A binder for this site on an ACB domain-containing protein had to reconcile two kinds of chemistry. Methionine, leucine and isoleucine form a greasy patch, while close by lie lysines and aspartates, whose charges prefer water or an oppositely charged partner.

The target sequence: MTFEASAEQVKNLKTSPSNDELLELYALYKQGTVGDNTTAKPGMLDIKGKAKWSAWDGKKGIAQEKAKEEYVAFVTSLVTKYGLKA

The starting design, a 77-residue minibinder: SLNLSAAELKRLLRIFEGIFRYYFKVIDRIDERIKANQGKDSAAVAADKKLLNEIFAFLEPVASIYKRLKKQYKELQ

Predicted starting complex, target first:
């Protein structure tokens, strides 16, 4: 399964992933596509942005190709857990 | 229902801002602890990730309330 195909599969899950699972998807996607987080921390009131920023920052040091592999594996586990739309 | 004055709203806004500043520092410390324990202590990392999720779940409605209070304050100006 390619990284791009896995990203498309996420859109077709029968059930929306939990907030924790969405954050993991986001973090691996950003680490795979951009690499290490070098962005400024979000502003004081951007709680969702802080959660995303922190999740991505926690992947620092993981090579982009490894992060893409982890993304594909995680999406596969979500497809097993939730199933795909018909 | 509460009819809060502009002075009372301003005081509440300052209190909420203090809460956010405090917890953003706590989040930063937990993030650094996760990095330090990554690949070394998986149980500690899992516990800290759970704690982060609990903090974010707490802060989200607090931020929502803050935004409503700030709107009310601006309407009095």
């Amino acid at each position: 399964m390619t990284f791009e195909a896995s990203a498309e599969q996420v859109k077709n899950l029968k059930t929306s992933p939990s907030n924790d699972e969405l954050l993991e998807l986001y973090a691996l996607y950003k680490q795979g596509t951009v690499g290490d987080n070098t962005t400024a921390k979000p502003g004081m009131l951007d709680i969702k942005g802080k959660a995303k920023w922190s999740a991505w920052d926690g992947k620092k040091g993981i090579a982009q190709e490894k992060a893409k592999e982890e993304y594909v594996a995680f999406v596969t586990s979500l497809v097993t857990k939730y199933g795909l739309k018909a | 229902s509460l009819n809060l004055s502009a002075a009372e709203l301003k005081r509440l806004l300052r209190i909420f801002e203090g809460i956010f500043r405090y917890y953003f520092k706590v989040i930063d410390r937990i993030d650094e602890r996760i990095k330090a324990n990554q690949g070394k202590d998986s149980a500690a990392v899992a516990a800290d990730k759970k704690l982060l999720n609990e903090i974010f779940a707490f802060l989200e409605p607090v931020a929502s309330i803050y935004k409503r209070l700030k709107k009310q304050y601006k309407e009095l100006q």

Two binder helices faced the site. From the first, Phe20 and Phe24 leaned on the patch formed by target Met44, Leu45 and Ile47, while Asp28, Asp31 and Lys35 found polar partners. From the second, Phe56, Leu59 and Tyr66 added hydrophobic contacts.

Each variant was built on the template, meaning the best design so far, and compared with it. All structures and outcomes here were computed, and none was measured in an experiment.

## Variant 1: Three shorter side chains

Applied to the starting design, Phe56 to Val, Glu60 to Asp and Tyr66 to Ile were predicted to disfavor binding. The original residues had rested against target Lys50 and Ala51, Lys48, and Leu45, respectively. The shorter replacements may have fallen short of these partners, but no reliable complex emerged to show it.

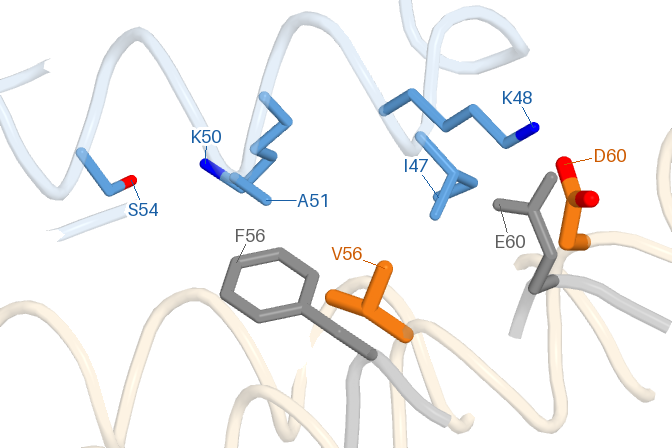
Binder Phe56 to Val and Glu60 to Asp near target Ile47, Lys48, Lys50 and Ala51, with old side chains gray, new ones orange and target residues blue. In every panel, a dashed line is a polar contact in that particular model; the description keeps to bonds found in a majority of the models.

## Variant 2: An amide at position 31

After Asp31 to Asn, the binder was expected to bind as before, and the template stayed. The amide kept the hydrogen bond to target Ser54, suggesting that this contact did not require a charge.

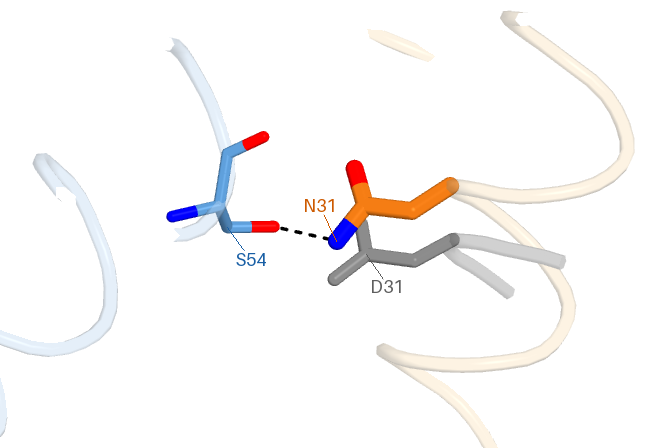
Binder Asp31 to Asn beside target Ser54.

## Variant 3: Positions 31, 66 and 67

Asp31 to His, Tyr66 to Ile and Lys67 to Gly made for a predicted impairment. Asp31 had bonded to target Ser54, while Tyr66 lay against target Leu45 and Lys67 grazed it. The new arrangement was uncertain, though losing the ring and putting flexible glycine in a helix were both plausible costs.

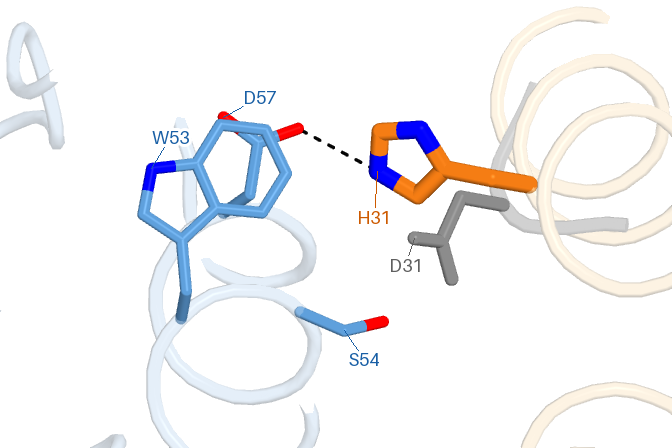
Binder Asp31 to His near target Trp53, Ser54 and Asp57.

## Variant 4: Positions 28, 35 and 60

Following Asp28 to Pro, Lys35 to Arg and Glu60 to Asp, predicted binding was sharply reduced. Asp28 had formed salt bridges with target Lys41 and Lys50, and Lys35 with target Asp57. The variant could not be placed reliably. Proline may have disrupted the first helix, although its effect was not isolated.

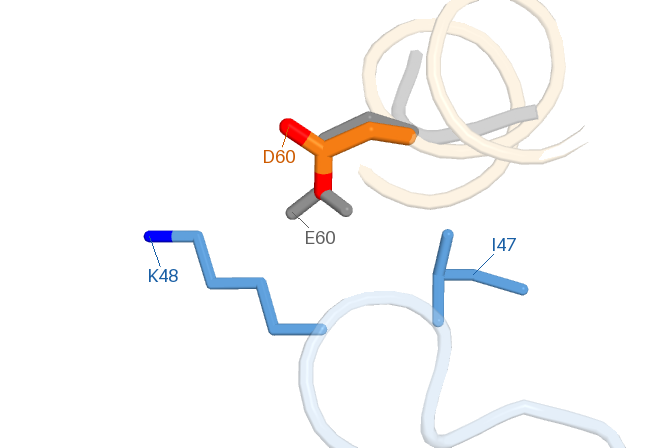
Binder Glu60 to Asp near target Ile47 and Lys48.

## Variant 5: Two glutamines and a methionine

What Arg21 to Gln, Asp28 to Gln and Leu59 to Met did was greatly reduce modelled binding. On the target, Arg21 had touched Met44, Asp28 had paired with Lys41 and Lys50, and Leu59 had met Ile47. Without a trustworthy new structure, the cause remained open.

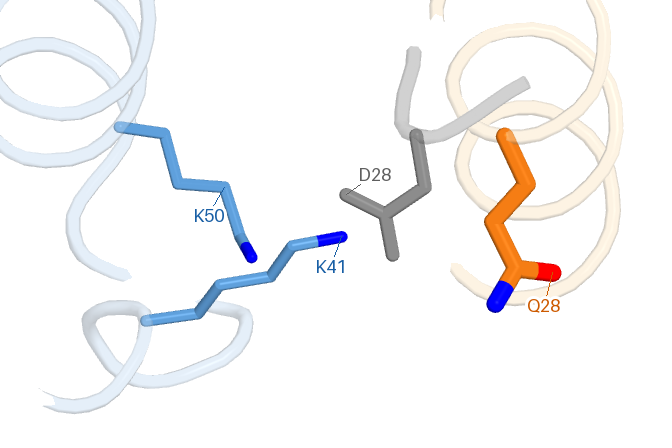
Binder Asp28 to Gln near target Lys41 and Lys50.

## Variant 6: A ring at position 59

On its own, Leu59 to Tyr disfavored binding in the prediction. Leucine had nestled against target Ile47, one branched hydrocarbon against another. Tyrosine's contacts were unresolved, but its larger, polar-tipped ring probably suited that spot less well.

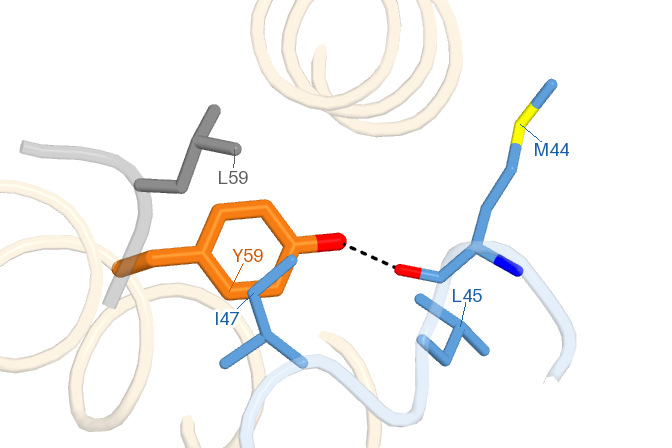
Binder Leu59 to Tyr near target Met44, Leu45 and Ile47.

## Variant 7: Positions 24, 53 and 59

After Phe24 to Val, Asn53 to Asp and Leu59 to Tyr, the binder was expected to bind far more loosely. No dependable complex resulted. Besides repeating the tyrosine, this variant shrank a side chain lying on target Met44, Ile47 and Lys50. It also turned Asn53, a hydrogen-bond partner of target Asp20, into an acid that might repel it.

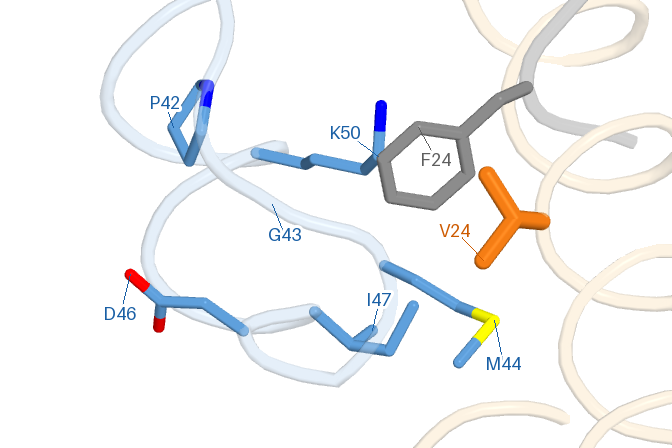
Binder Phe24 to Val near target Met44, Ile47 and Lys50.

## Variant 8: Exchanging three phenylalanines

Phe20 to Met, Phe24 to Trp and Phe56 to Met were a computed wash and were not kept. Met20 still covered target Met44 and Leu45, Trp24 added target Gly43 to the old ring's partners, and Met56 lay against target Ile47 and Ala51. Together, these sizeable hydrophobic groups apparently did much the same job.

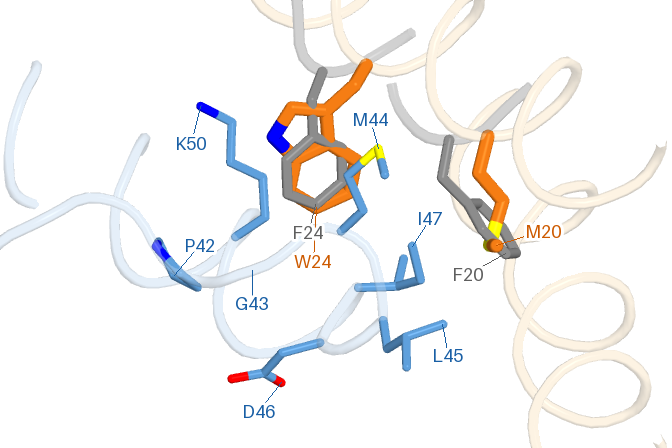
Binder Phe24 to Trp and Phe20 to Met near target Gly43, Met44, Leu45, Ile47 and Lys50.

## Variant 9: An acid at position 24

Following Phe24 to Asp, predicted binding was greatly enhanced, and this became the template. The ring had lain across target Met44, Ile47 and Lys50, whereas aspartate formed a salt bridge with Lys50. Answering the lysine's charge from here appeared to be worth more than covering it with a ring. Elsewhere, binder Asp28 gave up its own bridge to that lysine, and binder Gln38 gained a hydrogen bond to the backbone of target Gly58.

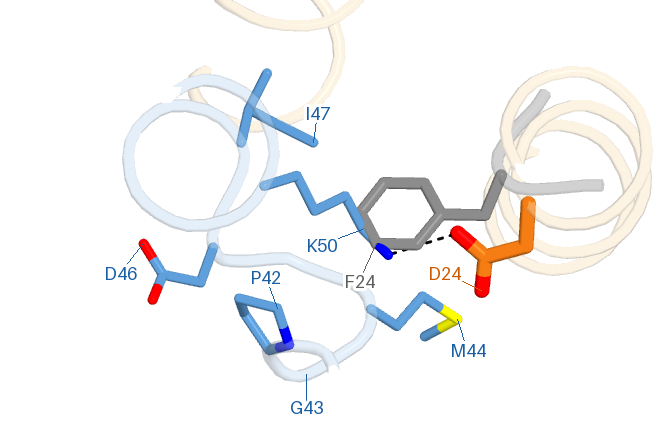
Binder Phe24 to Asp near target Met44, Ile47 and Lys50.

## Variant 10: Positions 20, 56 and 60

The net effect of Phe20 to Tyr, Phe56 to Met and Glu60 to Asp was to cut modelled binding steeply. Both rings had covered parts of the greasy patch, and Glu60 had touched target Lys48. The new contacts were uncertain. Met56 had been tolerated in different company, casting some suspicion on the added hydroxyl or the shortened acid.

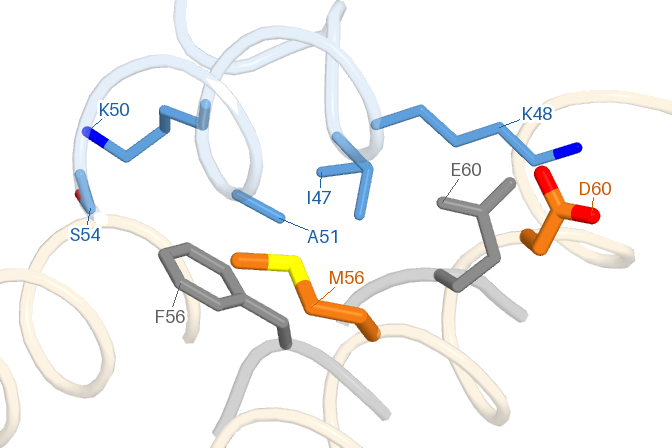
Binder Phe56 to Met and Glu60 to Asp near target Ile47, Lys48, Lys50 and Ala51.

## Variant 11: Alanine at position 60

Applied to the template, Glu60 to Ala was predicted to be binding-neutral and was not adopted. Alanine lost the contact with target Lys48 and only brushed target Ile47, so the glutamate probably contributed little overall.

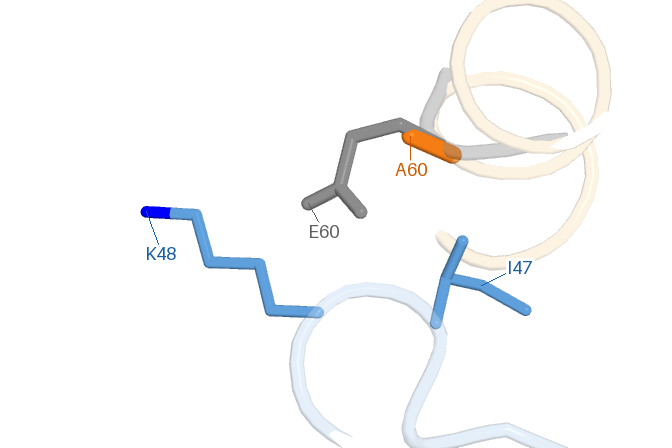
Binder Glu60 to Ala near target Ile47 and Lys48.

## Variant 12: Three larger side chains

After Phe20 to Trp, Asp31 to Glu and Leu59 to Phe, much looser binding was expected. Trp20 stayed on target Met44 and Leu45, Glu31 added a salt bridge to target Lys41, and Phe59 reached target Met44 as well as Ile47. Binder Gln38 lost its bond to the target backbone, but the contacts did not readily explain so large a drop.

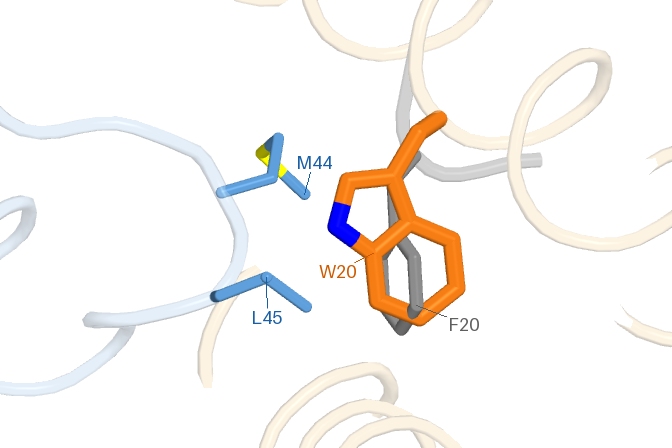
Binder Phe20 to Trp near target Met44 and Leu45.

## Variant 13: Positions 17, 31 and 38

Glu17 to Gln, Asp31 to His and Gln38 to Tyr amounted to a computed impairment. Position 17 still skimmed target Met44. His31 left target Ser54 to bond with Asp57 and the Gly58 backbone, while Tyr38 traded glutamine's bond to that backbone for contact with target Ile62. The new partnerships may not have repaid the old.

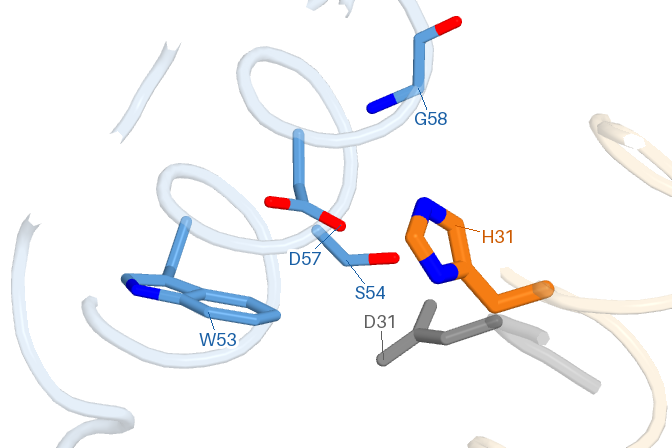
Binder Asp31 to His near target Ser54, Asp57 and Gly58.

## Variant 14: Positions 16, 38 and 67

Following Phe16 to Tyr, Gln38 to Leu and Lys67 to Arg, modelled binding was enhanced, and all three entered the template. Where lysine had only grazed target Leu45, arginine's guanidinium could offer more donors, and Arg67 hydrogen-bonded to the Leu45 backbone. That was a plausible, unproven source of the gain, since position 16 made no lasting contact and Leu38 lost the bond to target Gly58.

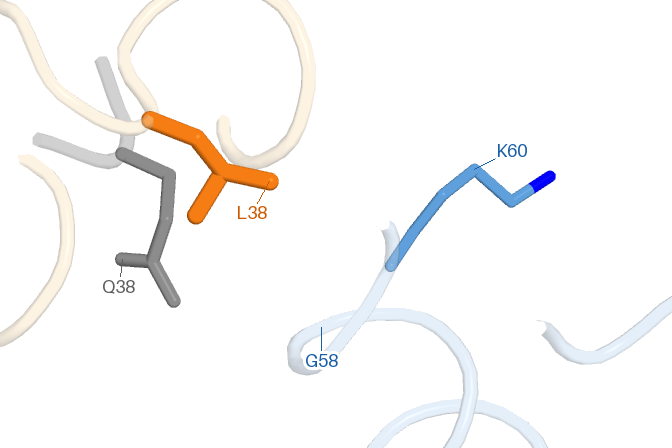
Binder Gln38 to Leu near target Gly58 and Lys60.

## Variant 15: Positions 28, 34 and 72

What Asp28 to Ala, Ile34 to Val and Gln72 to Arg did was boost predicted binding, so all were carried forward. Ala28 gave up the salt bridge to target Lys41, Val34 just reached target Gly58, and position 72 still had no stable partner. These contacts left the gain unexplained, though alanine's preference for helices may have helped.

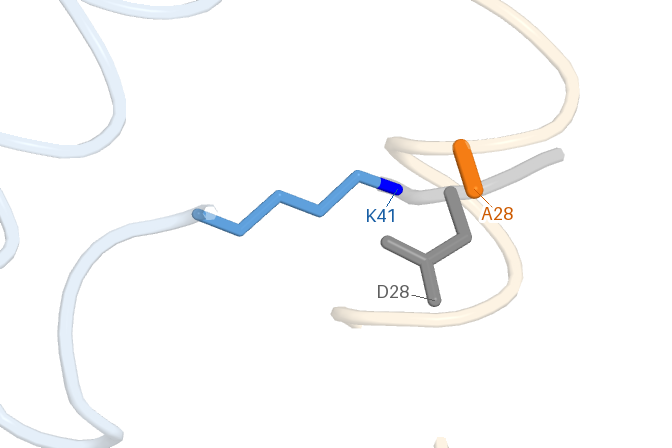
Binder Asp28 to Ala beside target Lys41.

## Variant 16: Positions 34, 53 and 63

Applied together, Val34 to Ile, Asn53 to Arg and Ala63 to Val strongly disfavored computed binding. Position 34 remained marginal, Arg53 replaced a hydrogen bond to target Asp20 with a salt bridge, and Val63 touched target Leu45 as well as Ile47. However, binder Arg67 lost its backbone bond, perhaps because the added bulk shifted the second helix.

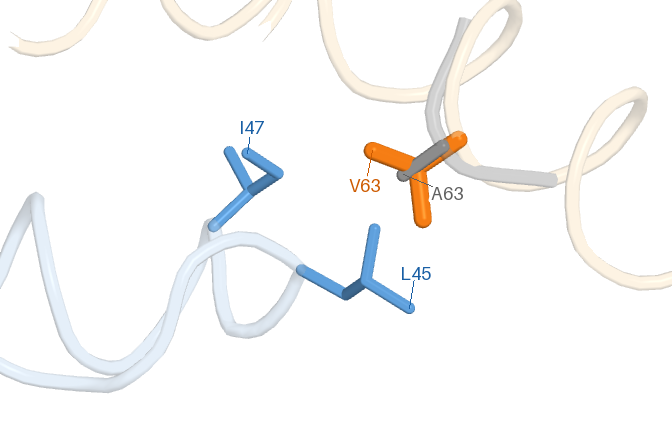
Binder Ala63 to Val near target Leu45 and Ile47.

## Variant 17: Two leucines and a glutamate

After Phe20 to Leu, Asp31 to Leu and Ala63 to Glu, the binder was predicted to hold far more loosely, with no clear placement. Leu20 offered target Met44 and Leu45 less surface, Leu31 could not keep the side-chain bond to target Ser54, and Glu63 put a charge where alanine had met target Ile47. Any of these could have contributed.

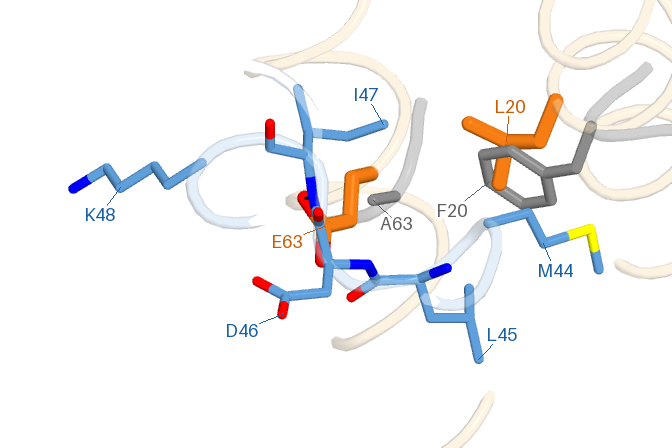
Binder Ala63 to Glu and Phe20 to Leu near target Met44, Leu45 and Ile47.

## Variant 18: A hydroxyl at position 56

Phe56 to Tyr was a large predicted impairment. The ring kept its contacts with target Ile47, Lys50, Ala51 and Ser54, and tyrosine even added hydrogen bonds to Ser54 and the Lys50 backbone. The contacts alone did not account for the loss. Possibly, taking the hydroxyl out of water and fitting it here cost more than those bonds returned.

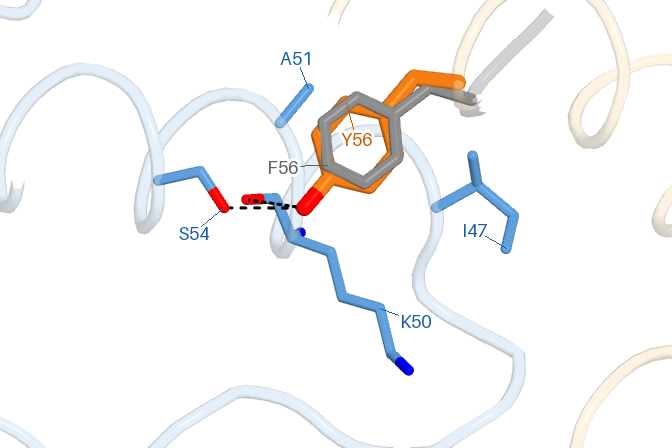
Binder Phe56 to Tyr near target Ile47, Lys50, Ala51 and Ser54.

## Variant 19: Threonine at position 35

Following Lys35 to Thr, modelled binding was reduced. Lysine had formed a salt bridge with target Asp57, which the short, neutral threonine scarcely reached. That pairing seemed to outweigh any repulsion between the lysine and nearby target Lys60.

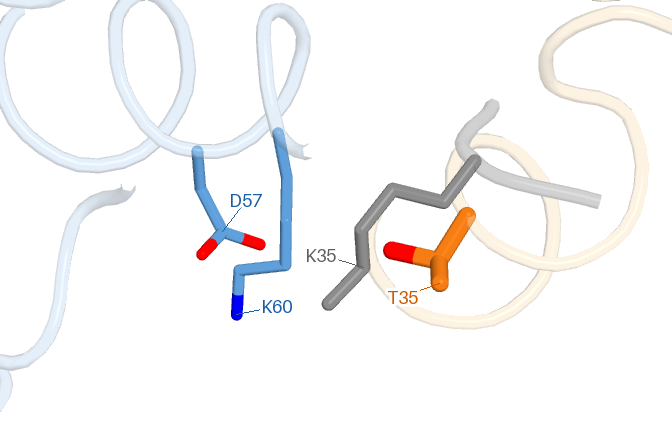
Binder Lys35 to Thr near target Asp57 and Lys60.

## What the predictions favored

The best design was variant 15, predicted to bind far better than the start through a confidently modelled interface. It carried Phe16 to Tyr, Phe24 to Asp, Asp28 to Ala, Ile34 to Val, Gln38 to Leu, Lys67 to Arg and Gln72 to Arg.

Its sequence: SLNLSAAELKRLLRIYEGIFRYYDKVIARIDERVKANLGKDSAAVAADKKLLNEIFAFLEPVASIYRRLKKRYKELQ

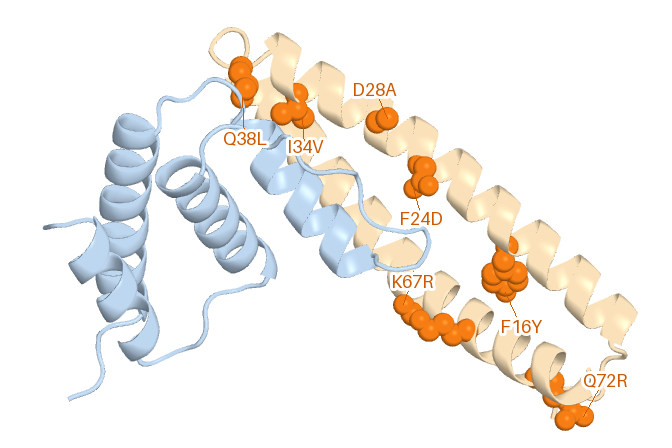
The whole final complex, with the target pale blue, the binder pale orange and side chains that differ from the start as orange spheres.

The predictions favored hydrophobic cover for target Met44, Leu45 and Ile47, supplied by binder Phe20, Phe56, Leu59, Tyr66 and a small Ala63. Around it, they favored an acid at binder position 24 for target Lys50 and a long, positive side chain at 35 for target Asp57. The best design also had compact hydrogen-bonding residues at 31 and 53 for target Ser54 and Asp20, and arginine at 67 for the target's Leu45 backbone.

The clearest things to avoid were tyrosine at binder position 56 or 59 and threonine at 35. Combined changes argued more tentatively against bulk or charge at 63, and against proline or glycine within the helices. Extra contacts were no guarantee of better predicted binding, which seemed to depend on well-fitted hydrocarbon over the patch and well-placed opposite charges beside it.